# Shaping a minibinder for an iron-molybdenum cofactor biosynthesis protein

The target is a dinitrogenase iron-molybdenum cofactor biosynthesis domain-containing protein from Thermoproteota.

Target sequence: MIQMLIAVSTTKPGGLGARVSHVFETSPTITFIDSDTMSEVEVVEVKTGFFGSNAVQIVLERGANVLITGMLNPISYSYLAQGGVMVVPGATGLTAEEAVNRFVSGQQVQQVPMPQAPQMPPTMPYPPFMQQPQRTFPIPMMPPFDRERRREMLEYQKWMIEKQLEIMEKQKELLEKQLLRIKKLLEEMED

Starting minibinder: SPEEIARRAARRVRRLIRELEERKGEPSEEQREAVDQARRAIEGGSPNGLWSVEEALLYYLRN

The predicted pose of the binder on its target:
């Protein structure tokens, strides 16, 4: 079987017996589960602060293949998807163990090739890029934000991009200084 | 500004919490968790968390 690291947003204290937390971004814990052994790998406390919760960062830093949660907003979804995480919403009311079992069972029925033992390529697949959330759960999509919240979201994204551009400009300046130093060293080596 | 966005979102979330708490009847465990998460979002002050809990609270008010 293909081994996956599955992240589940969970209520305190986390773990296999904890319930799936309804809102990903404000979940108190994230529970990481090995799909092959169905064992708990880690429970991470999620800290929140002015610049947001670290939930997305935790999931990405741990290299999770799948996130199971109740609901999440489009910004979090976008960052997770860009990081290659399959997002499975709609699991509120289940325990983490139940949610992972349901996902794994549905995955086996709908398996799309993830290379495994040769005998299993057509019958042992995950979604091709893990970009097919419709296969795992009937998904209540987060409804479209009204105009006010959509505007707020765009303004926040603009601010975040502006901050990232500032960081990139500073990185460029550092690289330019490094390049100049290397050029000087190479000149010193000419004879 | 992100601070202004967060203040406005937090005000909306606080209003929704009050509306839920004013309802008669015992809230479900899911409703109680959503309110707890909303309070975490207010403490954190992040627009991202506040928008998500706002949607969750609206769902419970409508249903």
């Amino acid at each position: 079987m293909i081994q996956m690291l599955i992240a589940v947003s969970t209520t305190k204290p986390g773990g296999l017996g904890a319930r799936v937390s309804h809102v990903f971004e404000t979940s108190p814990t994230i529970t990481f589960i090995d799909s092959d052994t169905m064992s708990e790998v880690e429970v991470v406390e999620v800290k929140t602060g002015f610049f947001g919760s670290n939930a997305v960062q935790i999931v990405l830093e741990r290299g999770a293949n799948v996130l199971i949660t109740g609901m999440l907003n489009p910004i979090s979804y976008s960052y997770l998807a860009q990081g290659g995480v399959m997002v499975v919403p709609g699991a509120t009311g289940l325990t983490a163990e139940e949610a992972v079992n349901r996902f794994v069972s549905g995955q086996q029925v709908q398996q799309v090739p993830m290379p495994q033992a040769p005998q299993m390529p057509p019958t042992m697949p995950y979604p091709p890029f893990m970009q097919q959330p419709q296969r795992t759960f009937p998904i209540p999509m987060m409804p479209p934000f009204d105009r006010e919240r959509r505007r707020e979201m765009l303004e926040y994204q603009k601010w975040m991009i502006e901050k990232q551009l500032e960081i990139m400009e500073k990185q460029k300046e550092l690289l330019e200084k490094q390049l100049l130093r290397i050029k000087k060293l190479l000149e010193e080596m000419e004879d | 500004s992100p601070e202004e966005i967060a203040r406005r979102a937090a005000r909306r979330v606080r209003r929704l919490i009050r509306e839920l708490e004013e309802r008669k009847g015992e809230p479900s465990e899911e409703q109680r968790e959503a309110v707890d998460q909303a309070r975490r979002a207010i403490e954190g002050g992040s627009p991202n968390g506040l928008w998500s809990v706002e949607e969750a609270l609206l769902y419970y008010l409508r249903n």

Every structure and binding outcome here is a computed prediction, not a laboratory measurement.

## Contacts across the three helices

The first mutant combines Pro2→Gln, Val53→Met and Glu55→Tyr. The binder's Pro2 rests against target Phe50, Tyr156 and Trp159, Val53 against target Val23 and Thr26, and Glu55 against target Phe145. Owing to these substitutions, the complex is predicted to weaken. No reliable binding arrangement emerges, and any of the three could be responsible.

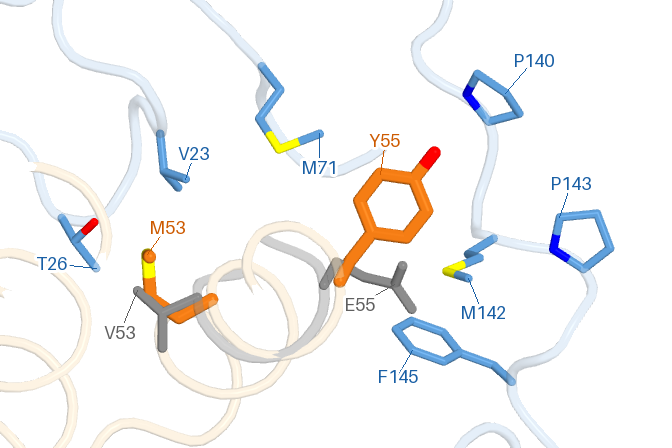
Glu55→Tyr and Val53→Met near target Val23, Thr26 and Phe145, with old side chains gray, new ones orange and target residues blue. Throughout, dashed lines are the polar contacts of just the one model drawn; the description keeps to bonds found in a majority of the models.

Next come Glu33→Asp and Gln37→Glu on helix 2. Glu33 touches target Thr11 and hydrogen-bonds to the His22 backbone, while Gln37 hydrogen-bonds to target Ser21, Val23 and Thr26. Predicted affinity following this pair turns out lower. The binder's placement becomes uncertain, leaving no contacts to explain why.

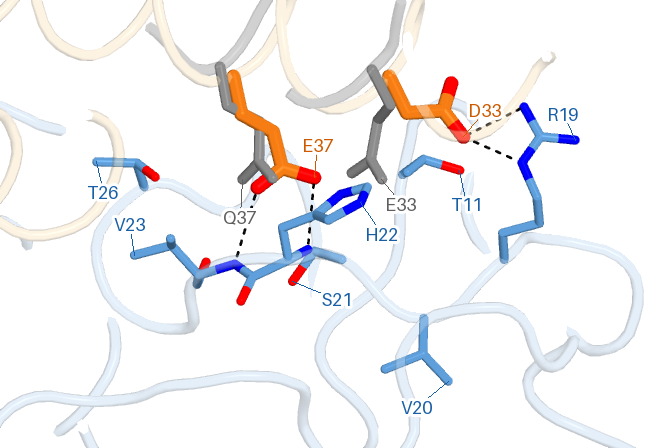
Gln37→Glu and Glu33→Asp beside target Thr11, Ser21, His22 and Thr26.

Gln37→Asn shortens that same hydrogen-bonding side chain. It comes with Trp51→Asp, replacing a ring that lies against target Ile75, Phe145, Glu152, Met153 and Tyr156. After both, the binder is expected to bind far more loosely, with no dependable fit. Putting a small acid in a largely greasy site, beside an acidic glutamate, is a plausible cause.

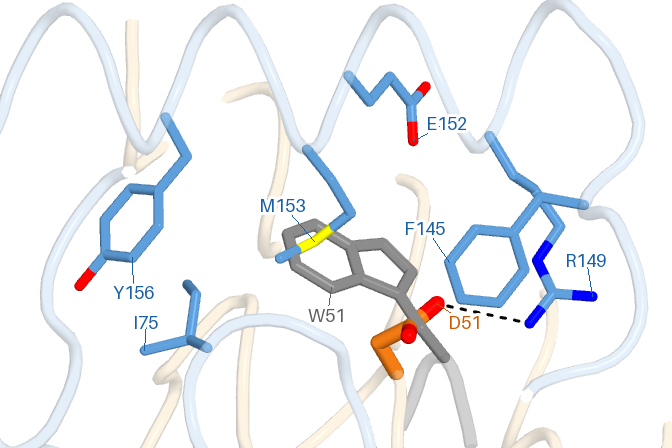
Trp51→Asp among target Ile75, Phe145, Glu152, Met153 and Tyr156.

Arg40→Asn and Gly44→Phe alter backbone contacts: Arg40 hydrogen-bonds to the main chain of target Thr26, Ser27 and Val46, and Gly44 pairs backbone to backbone with target Phe50. What these substitutions do, basically, is reduce predicted binding. The model cannot place the binder reliably. Asparagine may lack the reach, or phenylalanine may crowd a close approach.

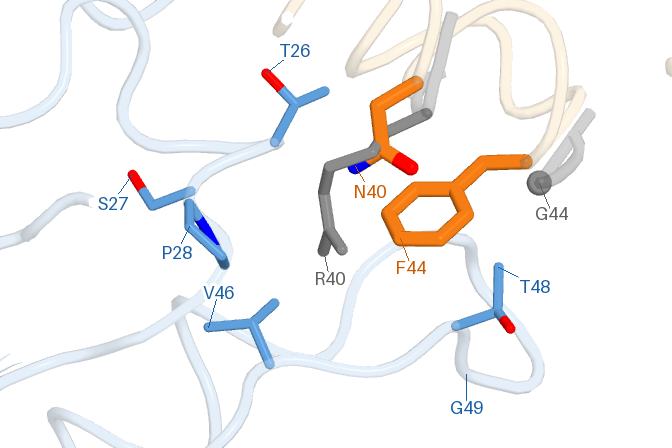
Arg40→Asn and Gly44→Phe near target Thr26, Ser27 and Val46.

## Helix 2 and the start of helix 3

Glu33→Asp returns with Asn48→Phe and Gly49→Ala. Glu33 sits by target Thr11 and His22, Asn48 hydrogen-bonds to target Asn73 and Ser76, and Gly49 grazes target Glu25 and Thr26. Owing to this trio, the modelled complex weakens. Asp33 forms a salt bridge with target Arg19, and Ala49 skims Thr26. Phe48 meets target Ile75, which the binder's Trp51 no longer touches. The new contacts may not repay the lost hydrogen bonds.

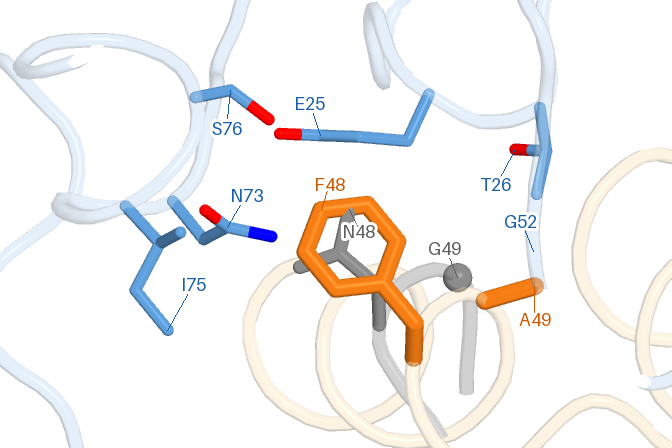
Asn48→Phe and Gly49→Ala near target Thr26, Asn73, Ile75 and Ser76.

Gln37→Glu and Asn48→Asp turn two amides into acids, the first facing target Ser21 and Thr26, the second target Asn73 and Ser76. Computed affinity following these substitutions comes out lower, with no clear docking position. Both side chains lose their ability to donate hydrogen bonds, which may matter in this combination.

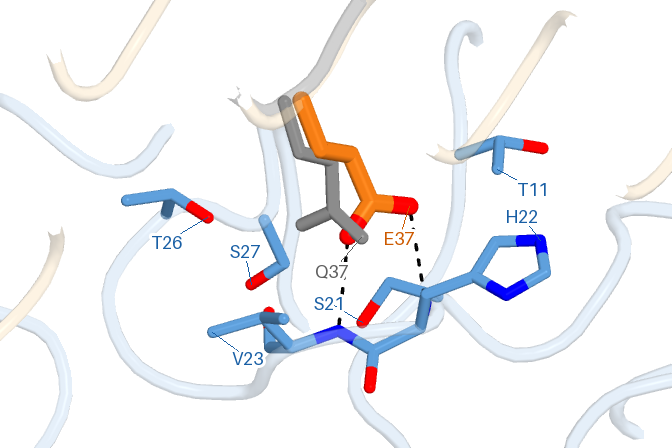
Gln37→Glu beside target Ser21, His22, Val23 and Thr26.

The next mutant joins Gln37→Glu and Asn48→Phe, at those same polar sites, with Ala56→Val, where alanine only brushes target His22, Val23 and Met71. After these three, the binder is predicted to bind much tighter, and this becomes the best design so far. Glu37 hydrogen-bonds to target His22 and the His22 and Val23 backbone, Phe48 lies against target Asn73, Ile75 and Tyr156, and Val56 presses on His22. Glu37 and Phe48 each appeared in weaker mutants, so the gain may come from their pairing, from Val56, or both.

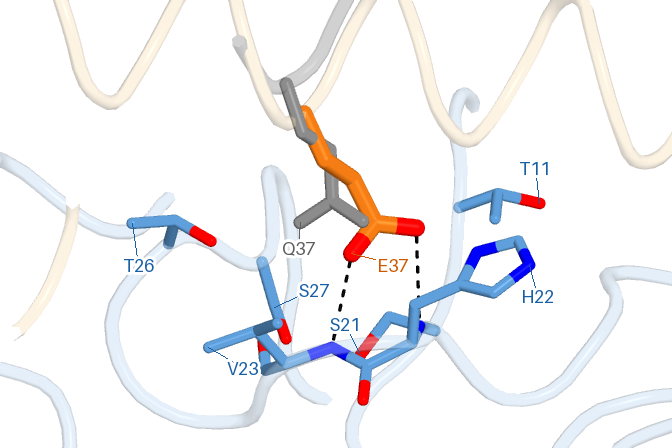
Gln37→Glu with target Ser21, His22, Val23 and Thr26.

## Around target Arg19, His22 and Arg149

On this new base come Ala34→Phe and Glu54→Arg. Ala34 sits at the edge of target His22, and Glu54 forms a salt bridge with target Arg149. What the pair does is sharply reduce predicted binding, leaving the placement unresolved. Arginine facing arginine would repel, and phenylalanine may be too bulky.

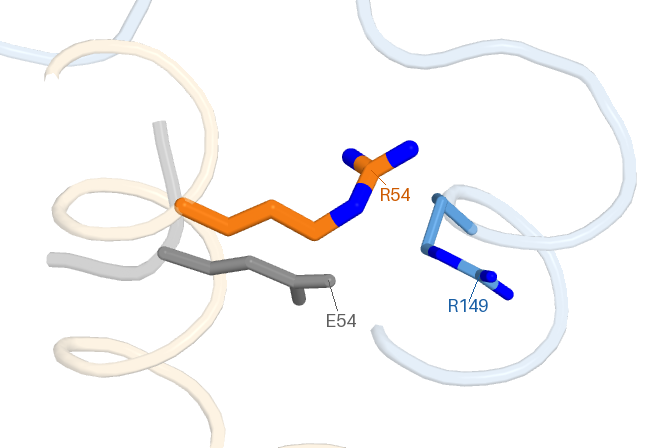
Glu54→Arg opposite target Arg149.

Glu30→Asp shortens an acid paired with target Arg19, while Ala41→Val enlarges a residue just touching target Thr26. Owing to these substitutions, the complex is expected to weaken greatly. No trustworthy structure results, though crowding by the branched valine is one possible reason.

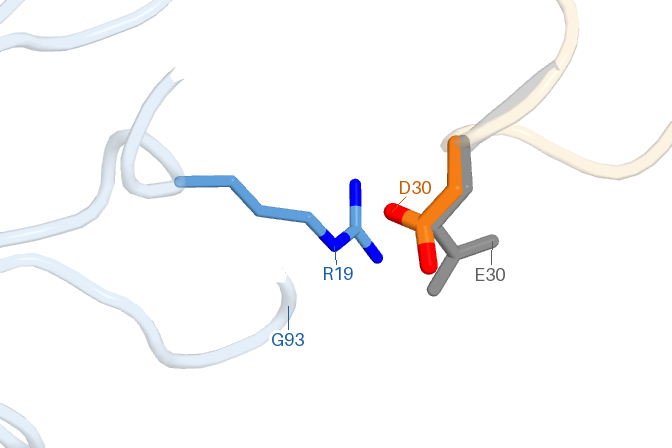
Glu30→Asp near target Arg19, with the mutant laid onto the earlier design's pose.

Ala34→Gly removes the methyl group near target His22, and Arg40→Glu reverses the charge that reaches the backbone of target Thr26, Ser27 and Val46. Predicted affinity following these substitutions is much lower, with no settled fit. Glutamate cannot donate hydrogen bonds to backbone carbonyls, and glycine may loosen the helix.

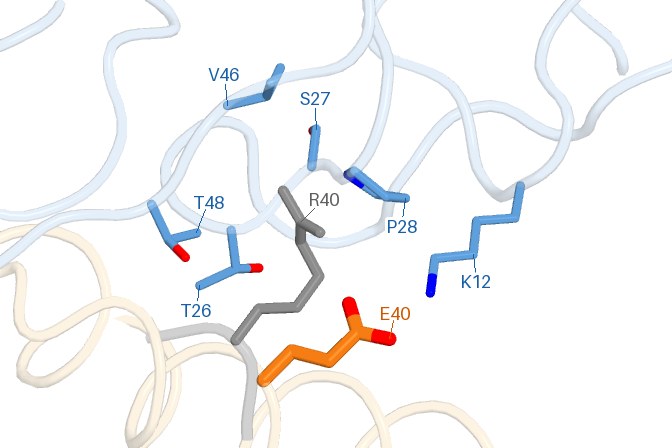
Arg40→Glu near target Thr26, Ser27, Pro28 and Val46.

Glu37→Gln and Val56→Ala restore starting residues at two contacts with target His22, alongside Ser46→Ala in the binder loop grazing target Gly52. After these, the binder is expected to bind far more loosely, and its position is uncertain. Phe48 is still present, suggesting that it is not enough on its own.

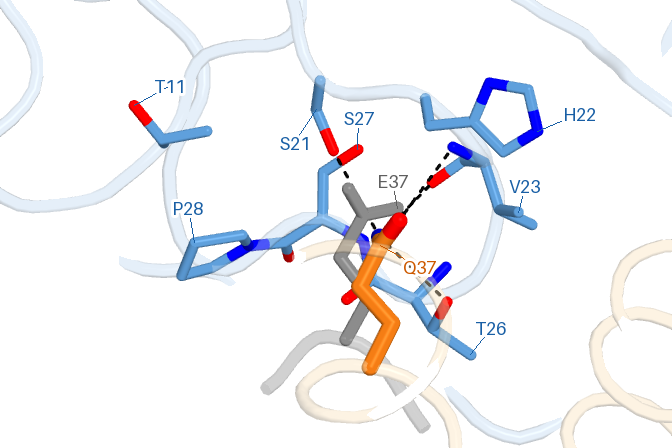
Glu37→Gln beside target Ser21, His22 and Val23.

Glu30→Ala and Glu33→Asp change two acids that both pair with target Arg19; Glu33 also hydrogen-bonds to target Thr11. What this does is boost predicted binding, giving a new best design so far. Asp33 keeps the salt bridge and still touches Thr11, Ala30 brushes target His22 and Arg135, and the binder's Tyr60 gains contact with target Phe137. The Glu30 bridge thus looks dispensable. Asp33 also appeared in weaker mutants, so its value may depend on its neighbors.

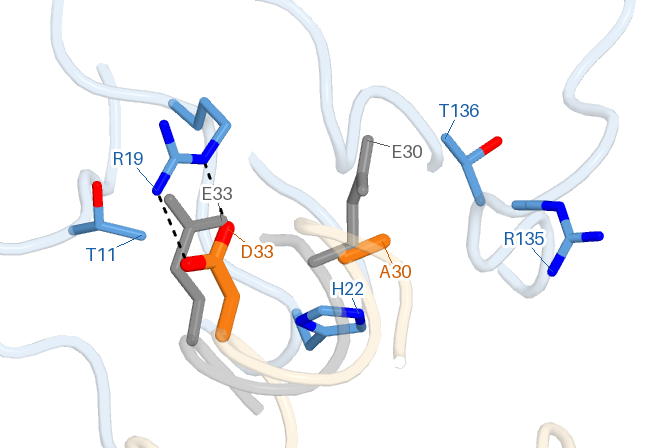
Glu33→Asp and Glu30→Ala near target Thr11, Arg19, His22 and Arg135.

## The target's helix and proline-rich loop

With Ala30 and Asp33 carried forward, Ile5→Arg and Tyr60→Phe follow. Ile5 lies along target Glu152, Glu155 and Tyr156, while Tyr60 hydrogen-bonds to target His22 and the Phe137 backbone. Owing to the pair, the modelled complex weakens. The binder shifts: Arg5 finds no lasting partner, Phe60 touches target His22 and Tyr156, and Pro2 leaves its aromatic patch. Losing tyrosine's hydroxyl or isoleucine's nonpolar contact could explain the slip.

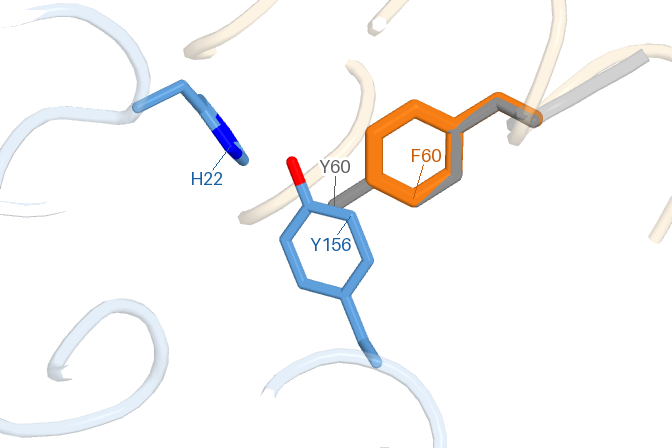
Tyr60→Phe with target His22 and Tyr156, the old binder laid onto the new pose.

Ile5→Lys changes the same contact with the target helix, together with Glu55→Tyr, where glutamate rests on target Met142 and Pro143. Computed affinity following these substitutions is about unchanged, and neither is kept. Lys5 pairs with target Glu152, and Tyr55 meets target Met71, Pro140 and Pro144. However, the binder's Arg8, Arg12 and Trp51 lose their polar bonds to Glu152, so gains and losses may cancel.

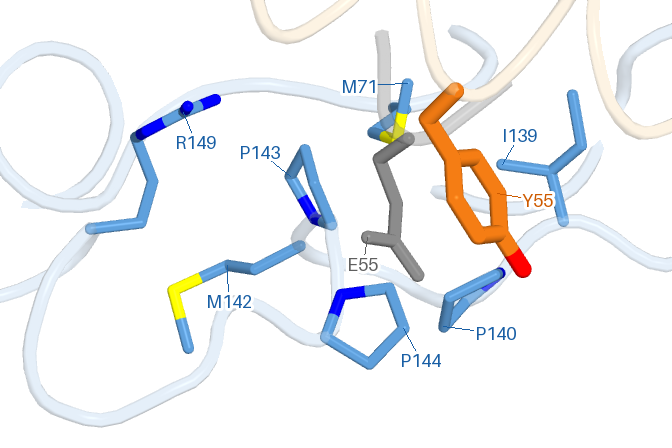
Glu55→Tyr among target Met71, Pro140, Met142 and Pro144.

Glu3→Val and Glu55→Ile replace acids on nonpolar surfaces, at target Phe50 and at target Met142 and Pro143 respectively. After both, the binder is predicted to bind tighter, making this the best design so far. Val3 hardly reaches Phe50, whereas Ile55 nestles among target Met71, Phe137, Met142 and Pro143. That greasy fit is the likelier source of the gain, though neither substitution is tested alone.

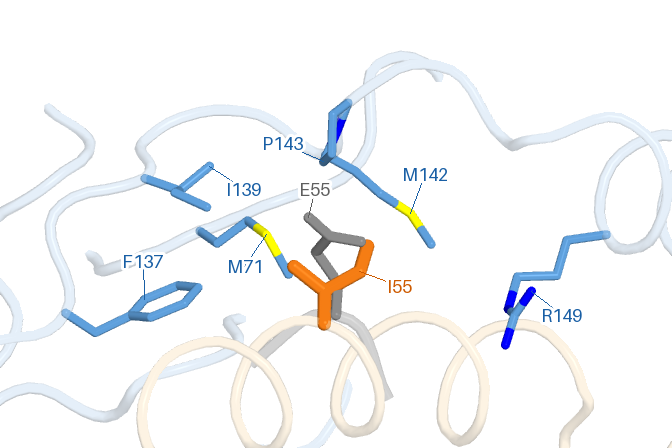
Glu55→Ile among target Met71, Phe137, Met142 and Pro143.

## The target loop from Thr11 to Val23

From that design, Asp33→Pro replaces a partner of target Thr11 and Arg19, and Glu37→Gln alters the hydrogen bonds to target His22 and Val23. What these substitutions do is greatly reduce predicted binding, with no reliable arrangement left. Proline removes a charge and may distort helix 2, while glutamine may suit this site less well in the present design.

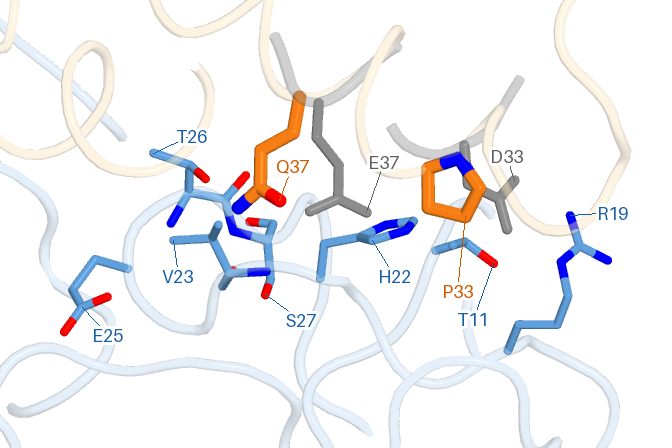
Glu37→Gln and Asp33→Pro near target Arg19, His22 and Val23, with the mutant laid onto the earlier design's pose.

## What this target wants

The best design overall carries Glu3→Val, Glu30→Ala, Glu33→Asp, Gln37→Glu, Asn48→Phe, Glu55→Ile and Ala56→Val. It is predicted to bind far better than the start, with a confidently modelled interface.

Final minibinder: SPVEIARRAARRVRRLIRELEERKGEPSEAQRDAVDEARRAIEGGSPFGLWSVEIVLLYYLRN

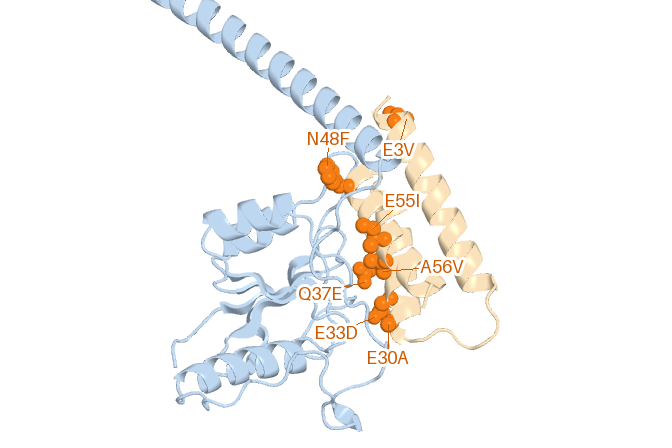
The final complex, with the target pale blue, the binder pale orange and side chains that differ from the start as orange spheres.

The predictions favor a polar face on binder helix 2: Asp33 for target Arg19, Glu37 for target His22 and the adjoining backbone, and Arg40 donating hydrogen bonds to the target's main chain. Positions 34, 41 and 44 stay small.

On helix 3, they favor aromatic Phe48 and Trp51 against target Met153 and its neighbors, branched nonpolar Ile55 and Val56 around target Phe137, and Tyr60 with its hydroxyl toward target His22. Glu54 complements target Arg149. On helix 1, Pro2 and Ile5 cover target Tyr156, while Arg8 and Arg12 pair with target Glu152.

The changes to avoid, judging by the predictions, are charge reversals at 40 or 54, acids at 48 or 51, proline at 33, and a return to glutamine at 37 once Phe48 is in place. Every substitution was tested alongside others, so these preferences are safest applied together.